# Designing an antibody Fv against a Bacteroidaceae antitoxin

The target is a ribbon-helix-helix domain protein from Bacteroidaceae, the antitoxin component of a toxin-antitoxin system.

Target sequence: MAKIIEYKTLKKRIVRAISKGNHSTKYIIEAVECELQYRDFCRAIAELQCEGIVSYSDELEGYYLTK

Starting Fv, numbered sequentially along each chain: VH: EVQLVESGGGLVQPGGSLRLSCAASGFTFSTAYMTWVRQAPGKGLEWVSYISGSRGNTYYADSVKGRFTISRDNSKNTLYLQMNSLRAEDTAVYYCARVENIANMNLLAVWGQGTLVTVSS VL: DIQMTQSPSSLSASVGDRVTITCQASQDLNLVVNWYQQKPGKAPKLLIYDVENLHTGVPSRFSGSGSGTDFTFTISSLQPEDIATYYCQQEYLYLMTFGQGTKVEIK

Predicted starting complex, target first:
Amino acid sequence: MAKIIEYKTLKKRIVRAISKGNHSTKYIIEAVECELQYRDFCRAIAELQCEGIVSYSDELEGYYLTK
Amino acid sequence: EVQLVESGGGLVQPGGSLRLSCAASGFTFSTAYMTWVRQAPGKGLEWVSYISGSRGNTYYADSVKGRFTISRDNSKNTLYLQMNSLRAEDTAVYYCARVENIANMNLLAVWGQGTLVTVSS
Amino acid sequence: DIQMTQSPSSLSASVGDRVTITCQASQDLNLVVNWYQQKPGKAPKLLIYDVENLHTGVPSRFSGSGSGTDFTFTISSLQPEDIATYYCQQEYLYLMTFGQGTKVEIK
């Protein structure tokens, strides 16, 4: 039975996955293990962008830590 | 102002080939994710393929994998669909659409008018 | 492989009626679900994105709701210009699946 990650924890895991070199949406989802929480992932990463923690590179097609 | 215009549809025999074009204007094409969606006469919408922006990564529906190739020419602001080994069930109106990212969700807000492909003996 | 099963396949209603269309996903993957309107001879038009959000310029009589595997699209008061086929659509990692469509007609 797949585990559902609590939303605050999901956001923290996304930041950690990016810091470890996972940049594409697919690789971040795999590293965080949130394959059953796609909509939550989309919302979480958008919030991280609005908060200035994460940015997206059109050229690399991936997320990186803004700071 | 944002426009997508498909062309290249027509009548083709089974086993034949055809290349569709989608001319884009009014937005930065080179980084936009693009897709093809088709609709058989009297039937529903079926996603066919997509291509990412700068990296040009491609994905295909199982129904067309190995026969169709999506590509782009950023210098001409044009998206392509090369269709090989055509079958009667490929008969459809083919739409190109721009993938728009809203809140990191991918959706199809901008569509072309479509071009008809008929595969018939 | 996610399938979207839409019902009904068609319906007839009078102007002013409340119209409800449902869409069921084959798996609960916490899906992003969008709704499109297609009028005869025209390209589809995005109405609702991410289950419940109206796309820019879409009249407020259109709404969406749902969770899990069950999603609903509603026209609160059917207008003559709403004659169209409506499609639900899910997206997961850039892969997209449409429902079979619901044709809405005026009695």

All structures here are modeled, so every effect on binding is a prediction rather than a measurement.

## CDR-H1, CDR-H2 and CDR-L3 at target Y56, E61 and Y38

If VH Y33H is made in CDR-H1, the Fv is predicted to bind as well as the starting design, our initial reference. The tyrosine hydrogen-bonds to target Y56 and rests against E61, while the shorter histidine only grazes them. Those contacts appear to be dispensable, and the reference stays.

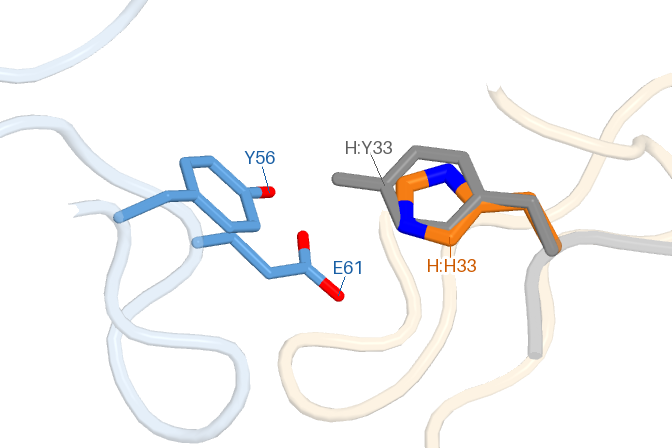
VH Y33H beside target Y56 and E61, with the old side chain in gray, the new one in orange and target residues in blue. These views use one predicted model apiece and draw its polar contacts as dashes; only those that persist from model to model count as bonds in the text.

Predicted binding, given VH Y33P, stays level. Proline makes no lasting target contact, and the hydrogen bonds from VH N104 to target Q49 and from VL L29 to target Y38 disappear. VH S54 gains packing against target E61, which may compensate in part.

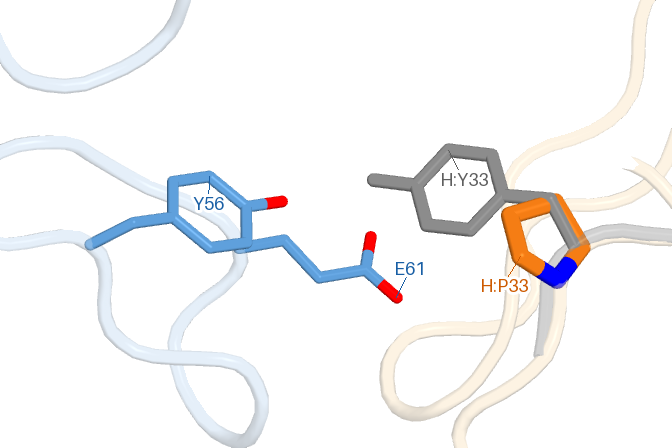
VH Y33P with target Y56 and E61.

With VL E91L in CDR-L3, the design likely ranks far below the reference as a binder. The glutamate hydrogen-bonds to target Y38 and lies against it. The leucine design yields no reliable bound structure, so its contacts are unknown, but a side chain unable to hydrogen-bond plausibly leaves Y38 without a needed partner.

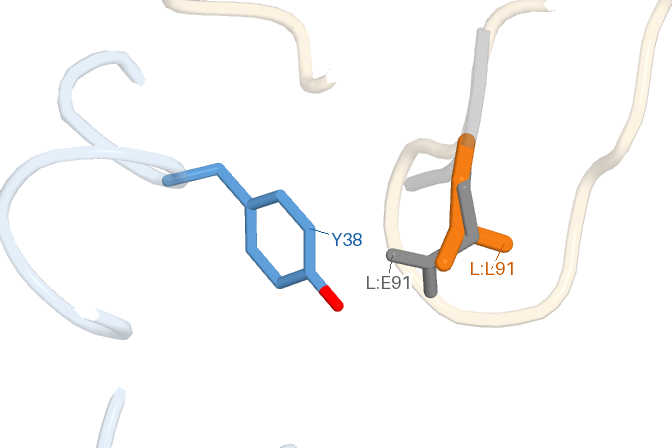
VL E91L, overlaid on the reference pose, with target Y38.

If VH S52K is made in CDR-H2, the Fv is expected to bind worse. Serine hydrogen-bonds to target E61, whereas lysine hardly reaches it despite the complementary charge. The site seems to suit a short donor better than a long, flexible one.

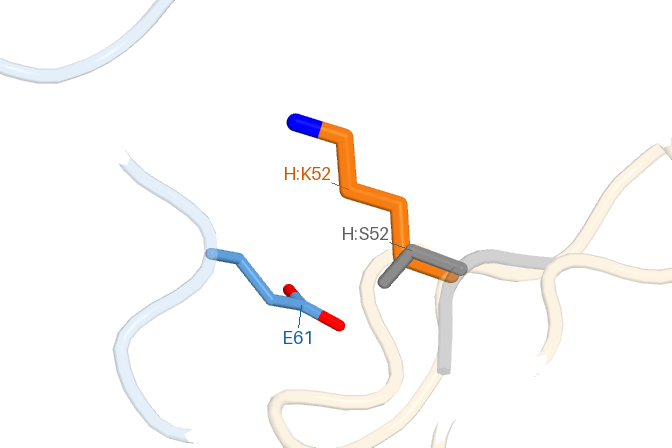
VH S52K with target E61.

Computed binding drops with VL Y92F in CDR-L3. Phenylalanine still lies against target Y38 but lacks the hydroxyl that bonds to the backbone of target E35. The backbone hydrogen bond between VL L29 and target Y38 also goes. The ring alone appears insufficient.

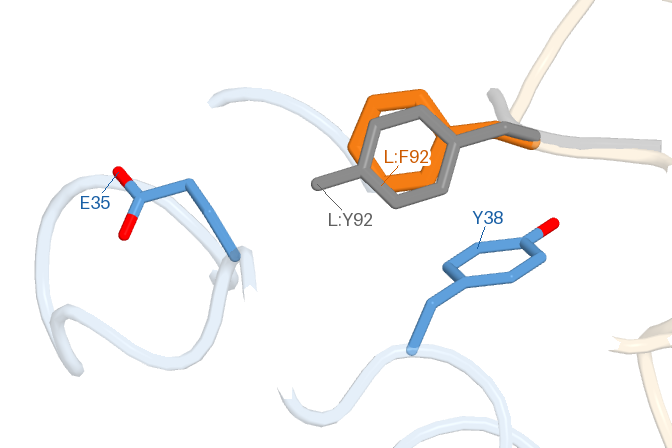
VL Y92F with target E35 and Y38.

With VH S54Y in CDR-H2, the design likely ranks alongside the reference. Tyrosine trades serine's hydrogen bond to the target D58 backbone for packing against D58, keeping the E59 contact and the backbone bond to E61. Target Y38 also swaps a hydrogen bond with VL L29 for one with VL N30. These exchanges seem to balance.

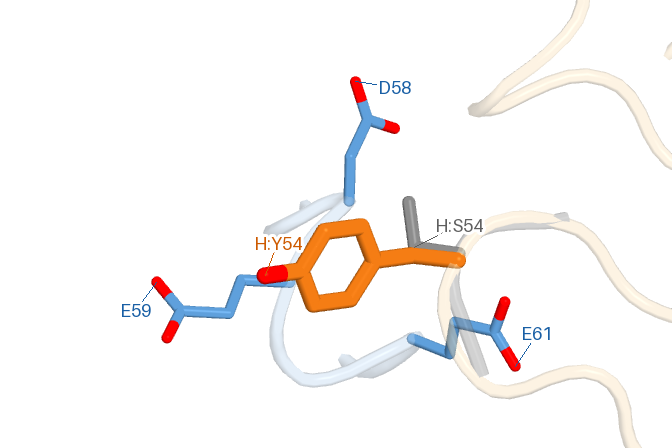
VH S54Y with target D58, E59 and E61.

If VL L93M is made in CDR-L3, the Fv is predicted to bind equally well. Methionine keeps leucine's packing and backbone hydrogen bond with target Y38 and extends to T25, K26 and I29, while VH N104 loses its bond to target Q49. The wider contact brings no net gain, so the starting design remains the reference.

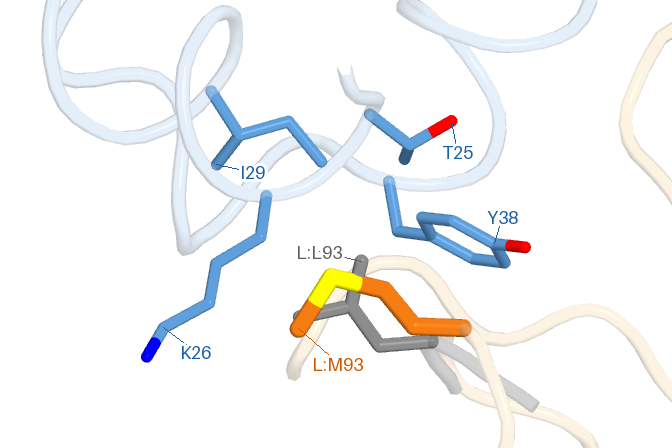
VL L93M with target T25, K26, I29 and Y38.

## CDR-H3 at target C42

Modeled binding, given VH M105Y, is unchanged. Both side chains sit against target C42, but the surrounding hydrogen bonds rearrange. VH N104 switches from target Q49 to T25, and target Y38 loses its bonds with VL L29 and VL E91 while gaining one from VL N30.

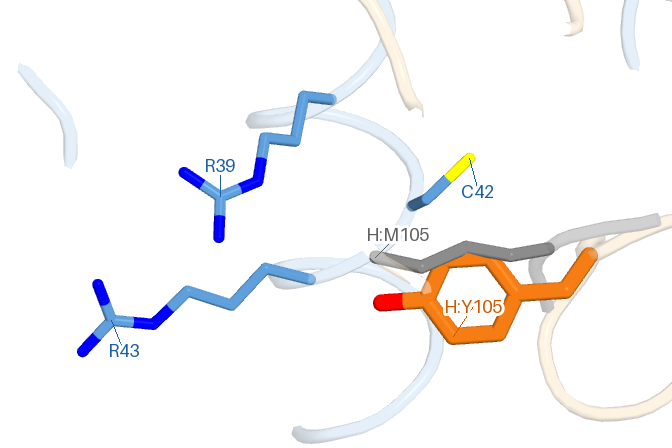
VH M105Y with target R39, C42 and R43.

With VH M105I, the design likely ranks above the reference as a binder. Isoleucine only brushes target C42, less contact than methionine makes, so the contacts do not explain the gain. A stiffer, β-branched residue may help hold the loop in shape. This design becomes the reference.

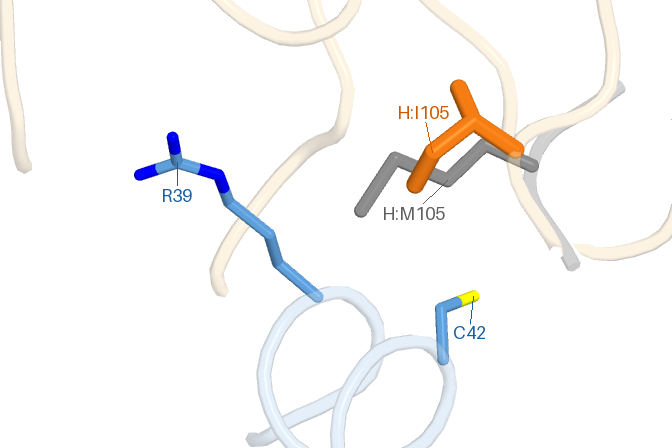
VH M105I with target R39 and C42.

## CDR-H2 and CDR-L3 at target E61 and Y38

If VH S52K is added to this reference, the Fv is again predicted to bind worse. Serine's hydrogen bond to target E61 gives way to a glancing lysine contact, supporting the need for a short polar side chain.

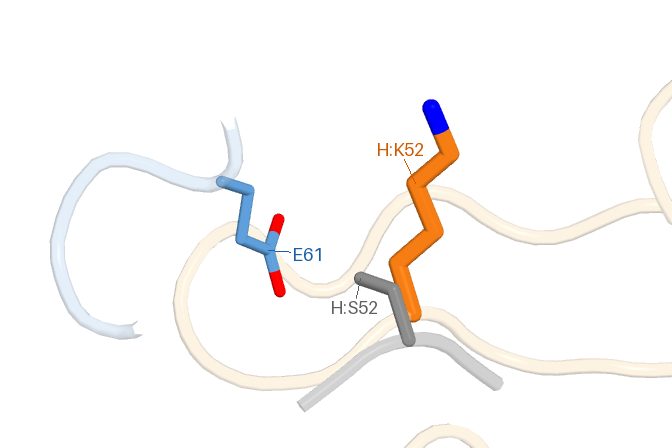
VH S52K with target E61.

Predicted binding falls steeply with VH G53N in CDR-H2. Glycine bonds to target E61 through its backbone, while asparagine merely leans on it. VH Y33 also loses its packing against target E61, and VH S54 its bond to the target D58 backbone. The loop probably needs glycine's small size or backbone freedom to fit around E61.

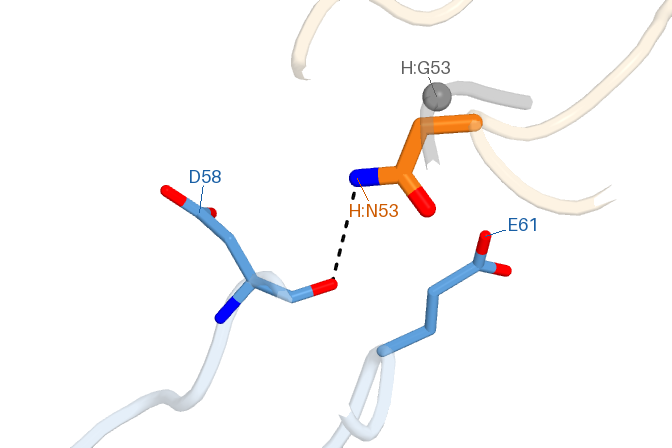
VH G53N with target D58 and E61.

With VL Y92G, the design likely ranks far below the reference. The mutation removes both the hydroxyl that bonds to the target E35 backbone and the ring that meets Y38, and no dependable complex emerges. Set beside the milder loss with phenylalanine, this suggests that both parts of the tyrosine contribute.

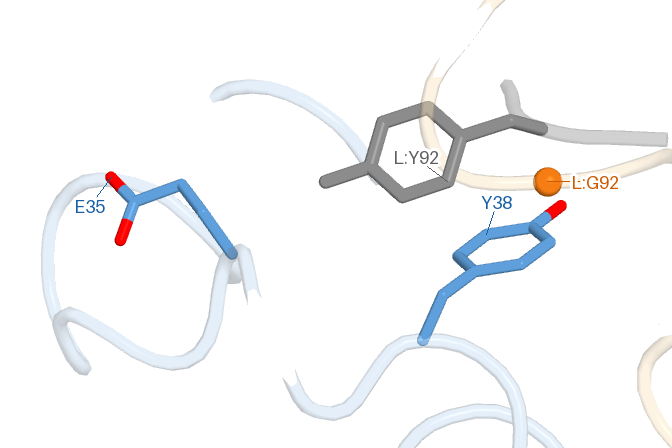
VL Y92G, overlaid on the reference pose, with target E35 and Y38.

If VH S54Y is made alongside VH M105I, the Fv is expected to bind about as well as the reference. Packing again replaces the hydrogen bond to target D58, and the E59 and E61 contacts hold. The position appears to have room for a ring without benefiting from it, and serine stays.

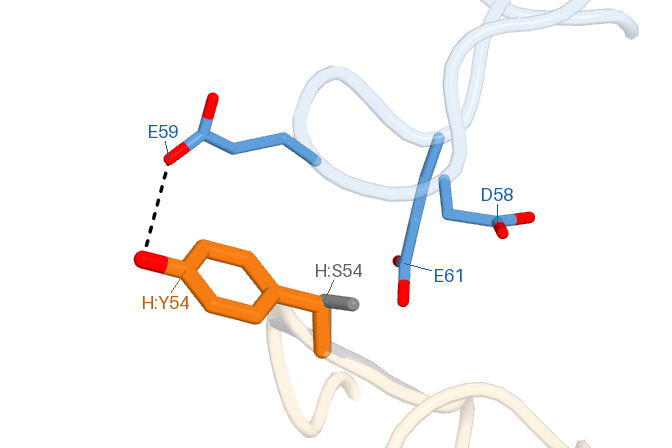
VH S54Y with target D58, E59 and E61.

Computed binding drops sharply with VL L93F. In this reference, leucine lies against target T25 and Y38. Phenylalanine keeps T25 and the backbone bond to Y38, but its packing shifts from Y38 to K26. Since methionine retains the Y38 packing and is tolerated, the rigid ring probably fits poorly here.

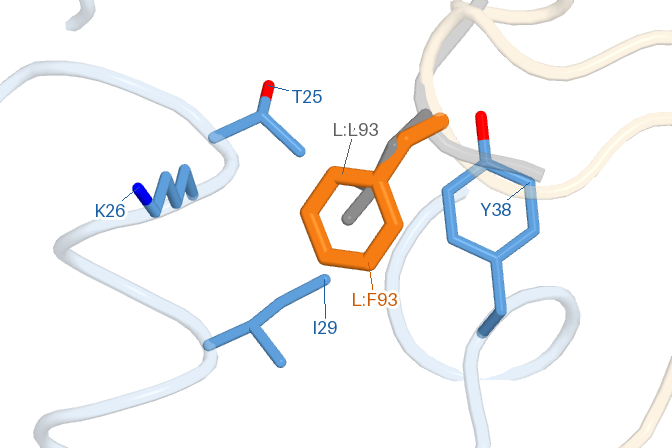
VL L93F with target T25, K26, I29 and Y38.

With VL E91Q, the design likely ranks above the reference. Glutamine preserves the hydrogen bond to target Y38, though not the packing. In CDR-H3, VH A103 gains contact with target A46, and VH N104 leaves target I45 and now touches and bonds to T25. Given the result with leucine, the position seems to want a hydrogen-bonding group, preferably without a charge that is costly to bury. The new reference carries VH M105I/VL E91Q.

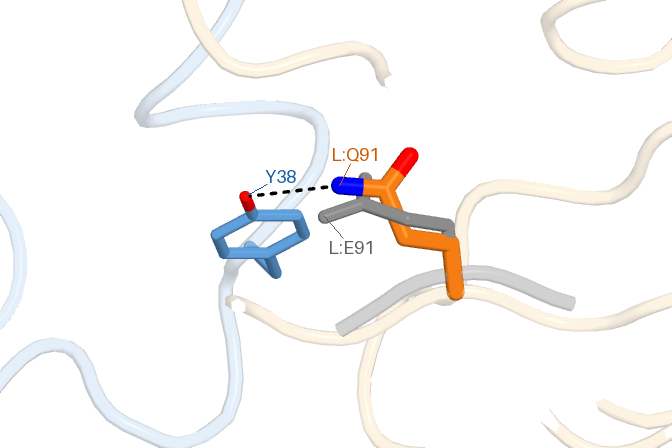
VL E91Q with target Y38.

## CDR-H3 and CDR-H1 at target T25, Y63 and Y56

If VH N104G is made in CDR-H3, the Fv is predicted to bind worse. Asparagine now hydrogen-bonds to target T25 and Y63, sits against T25, and bonds to Y38 through its own backbone. Glycine keeps only that backbone bond, which suggests the side-chain contacts matter.

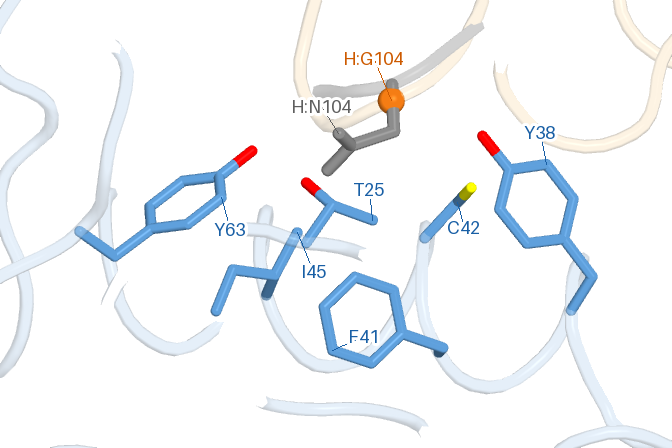
VH N104G with target T25, Y38, F41, C42, I45 and Y63.

Modeled binding, given VH N104S, rises. Serine retains asparagine's contacts with target T25, Y38 and Y63, and adds packing against F41 and a bond from its backbone to Y63. A shorter side chain that can still hydrogen-bond probably lets the loop settle closer. The mutation joins the reference.

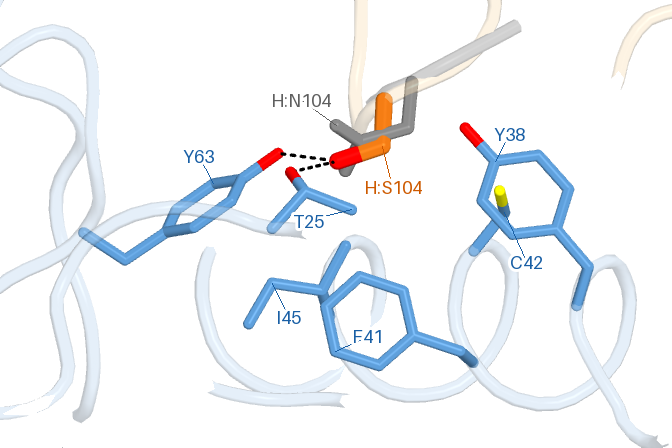
VH N104S with target T25, Y38, F41, C42, I45 and Y63.

With VH Y33K in CDR-H1, the design likely ranks below the reference. Lysine keeps the hydrogen bond to target Y56 and the packing against E61, and adds a salt bridge to E61, so the contacts do not account for the loss. Histidine and proline are tolerated in the starting design, which hints at a cost of desolvating and ordering lysine.

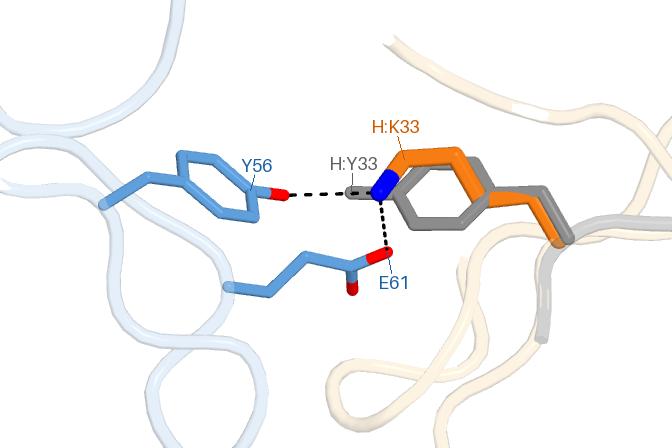
VH Y33K with target Y56 and E61.

## What the target wants from a binder

The best design carries VH N104S/M105I and VL E91Q. It is predicted to bind far better than the starting Fv, and its interface is modeled with confidence.

Final sequences: VH: EVQLVESGGGLVQPGGSLRLSCAASGFTFSTAYMTWVRQAPGKGLEWVSYISGSRGNTYYADSVKGRFTISRDNSKNTLYLQMNSLRAEDTAVYYCARVENIASINLLAVWGQGTLVTVSS VL: DIQMTQSPSSLSASVGDRVTITCQASQDLNLVVNWYQQKPGKAPKLLIYDVENLHTGVPSRFSGSGSGTDFTFTISSLQPEDIATYYCQQQYLYLMTFGQGTKVEIK

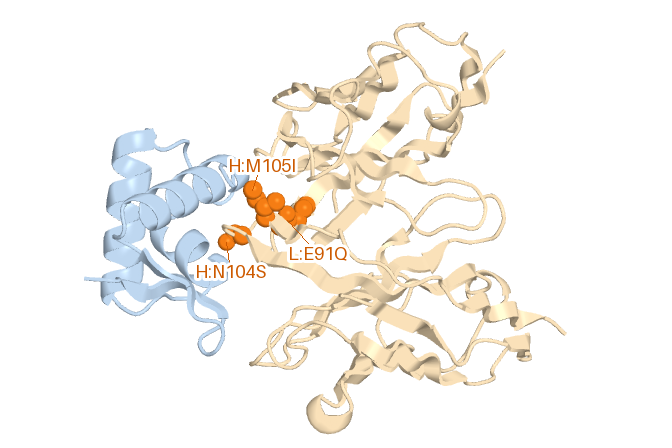
The final complex, with the target in pale blue, the Fv in pale orange and the side chains that differ from the start as orange spheres.

Around target Y38, the predictions favor a neutral hydrogen-bonding side chain at VL 91, a tyrosine at VL 92 that reaches the target E35 backbone, and leucine or methionine at VL 93. Avoid leucine at VL 91, loss of the hydroxyl or ring at VL 92, and phenylalanine at VL 93.

At target E61, they favor a short donor at VH 52 and glycine at VH 53, with backbone hydrogen bonds from CDR-H2. VH 54 and VH 33 are more permissive. Avoid lysine at VH 33 or VH 52, tempting as the acidic partner makes it.

In CDR-H3, they favor a small polar side chain at VH 104, bonding to target T25 and Y63, over having none. Isoleucine is preferred at VH 105, which rests against target C42 in the final model. That model also holds target R39 with VL N30 and with salt bridges from VL D50 and VL E52, but these positions are not varied, so their importance is untested.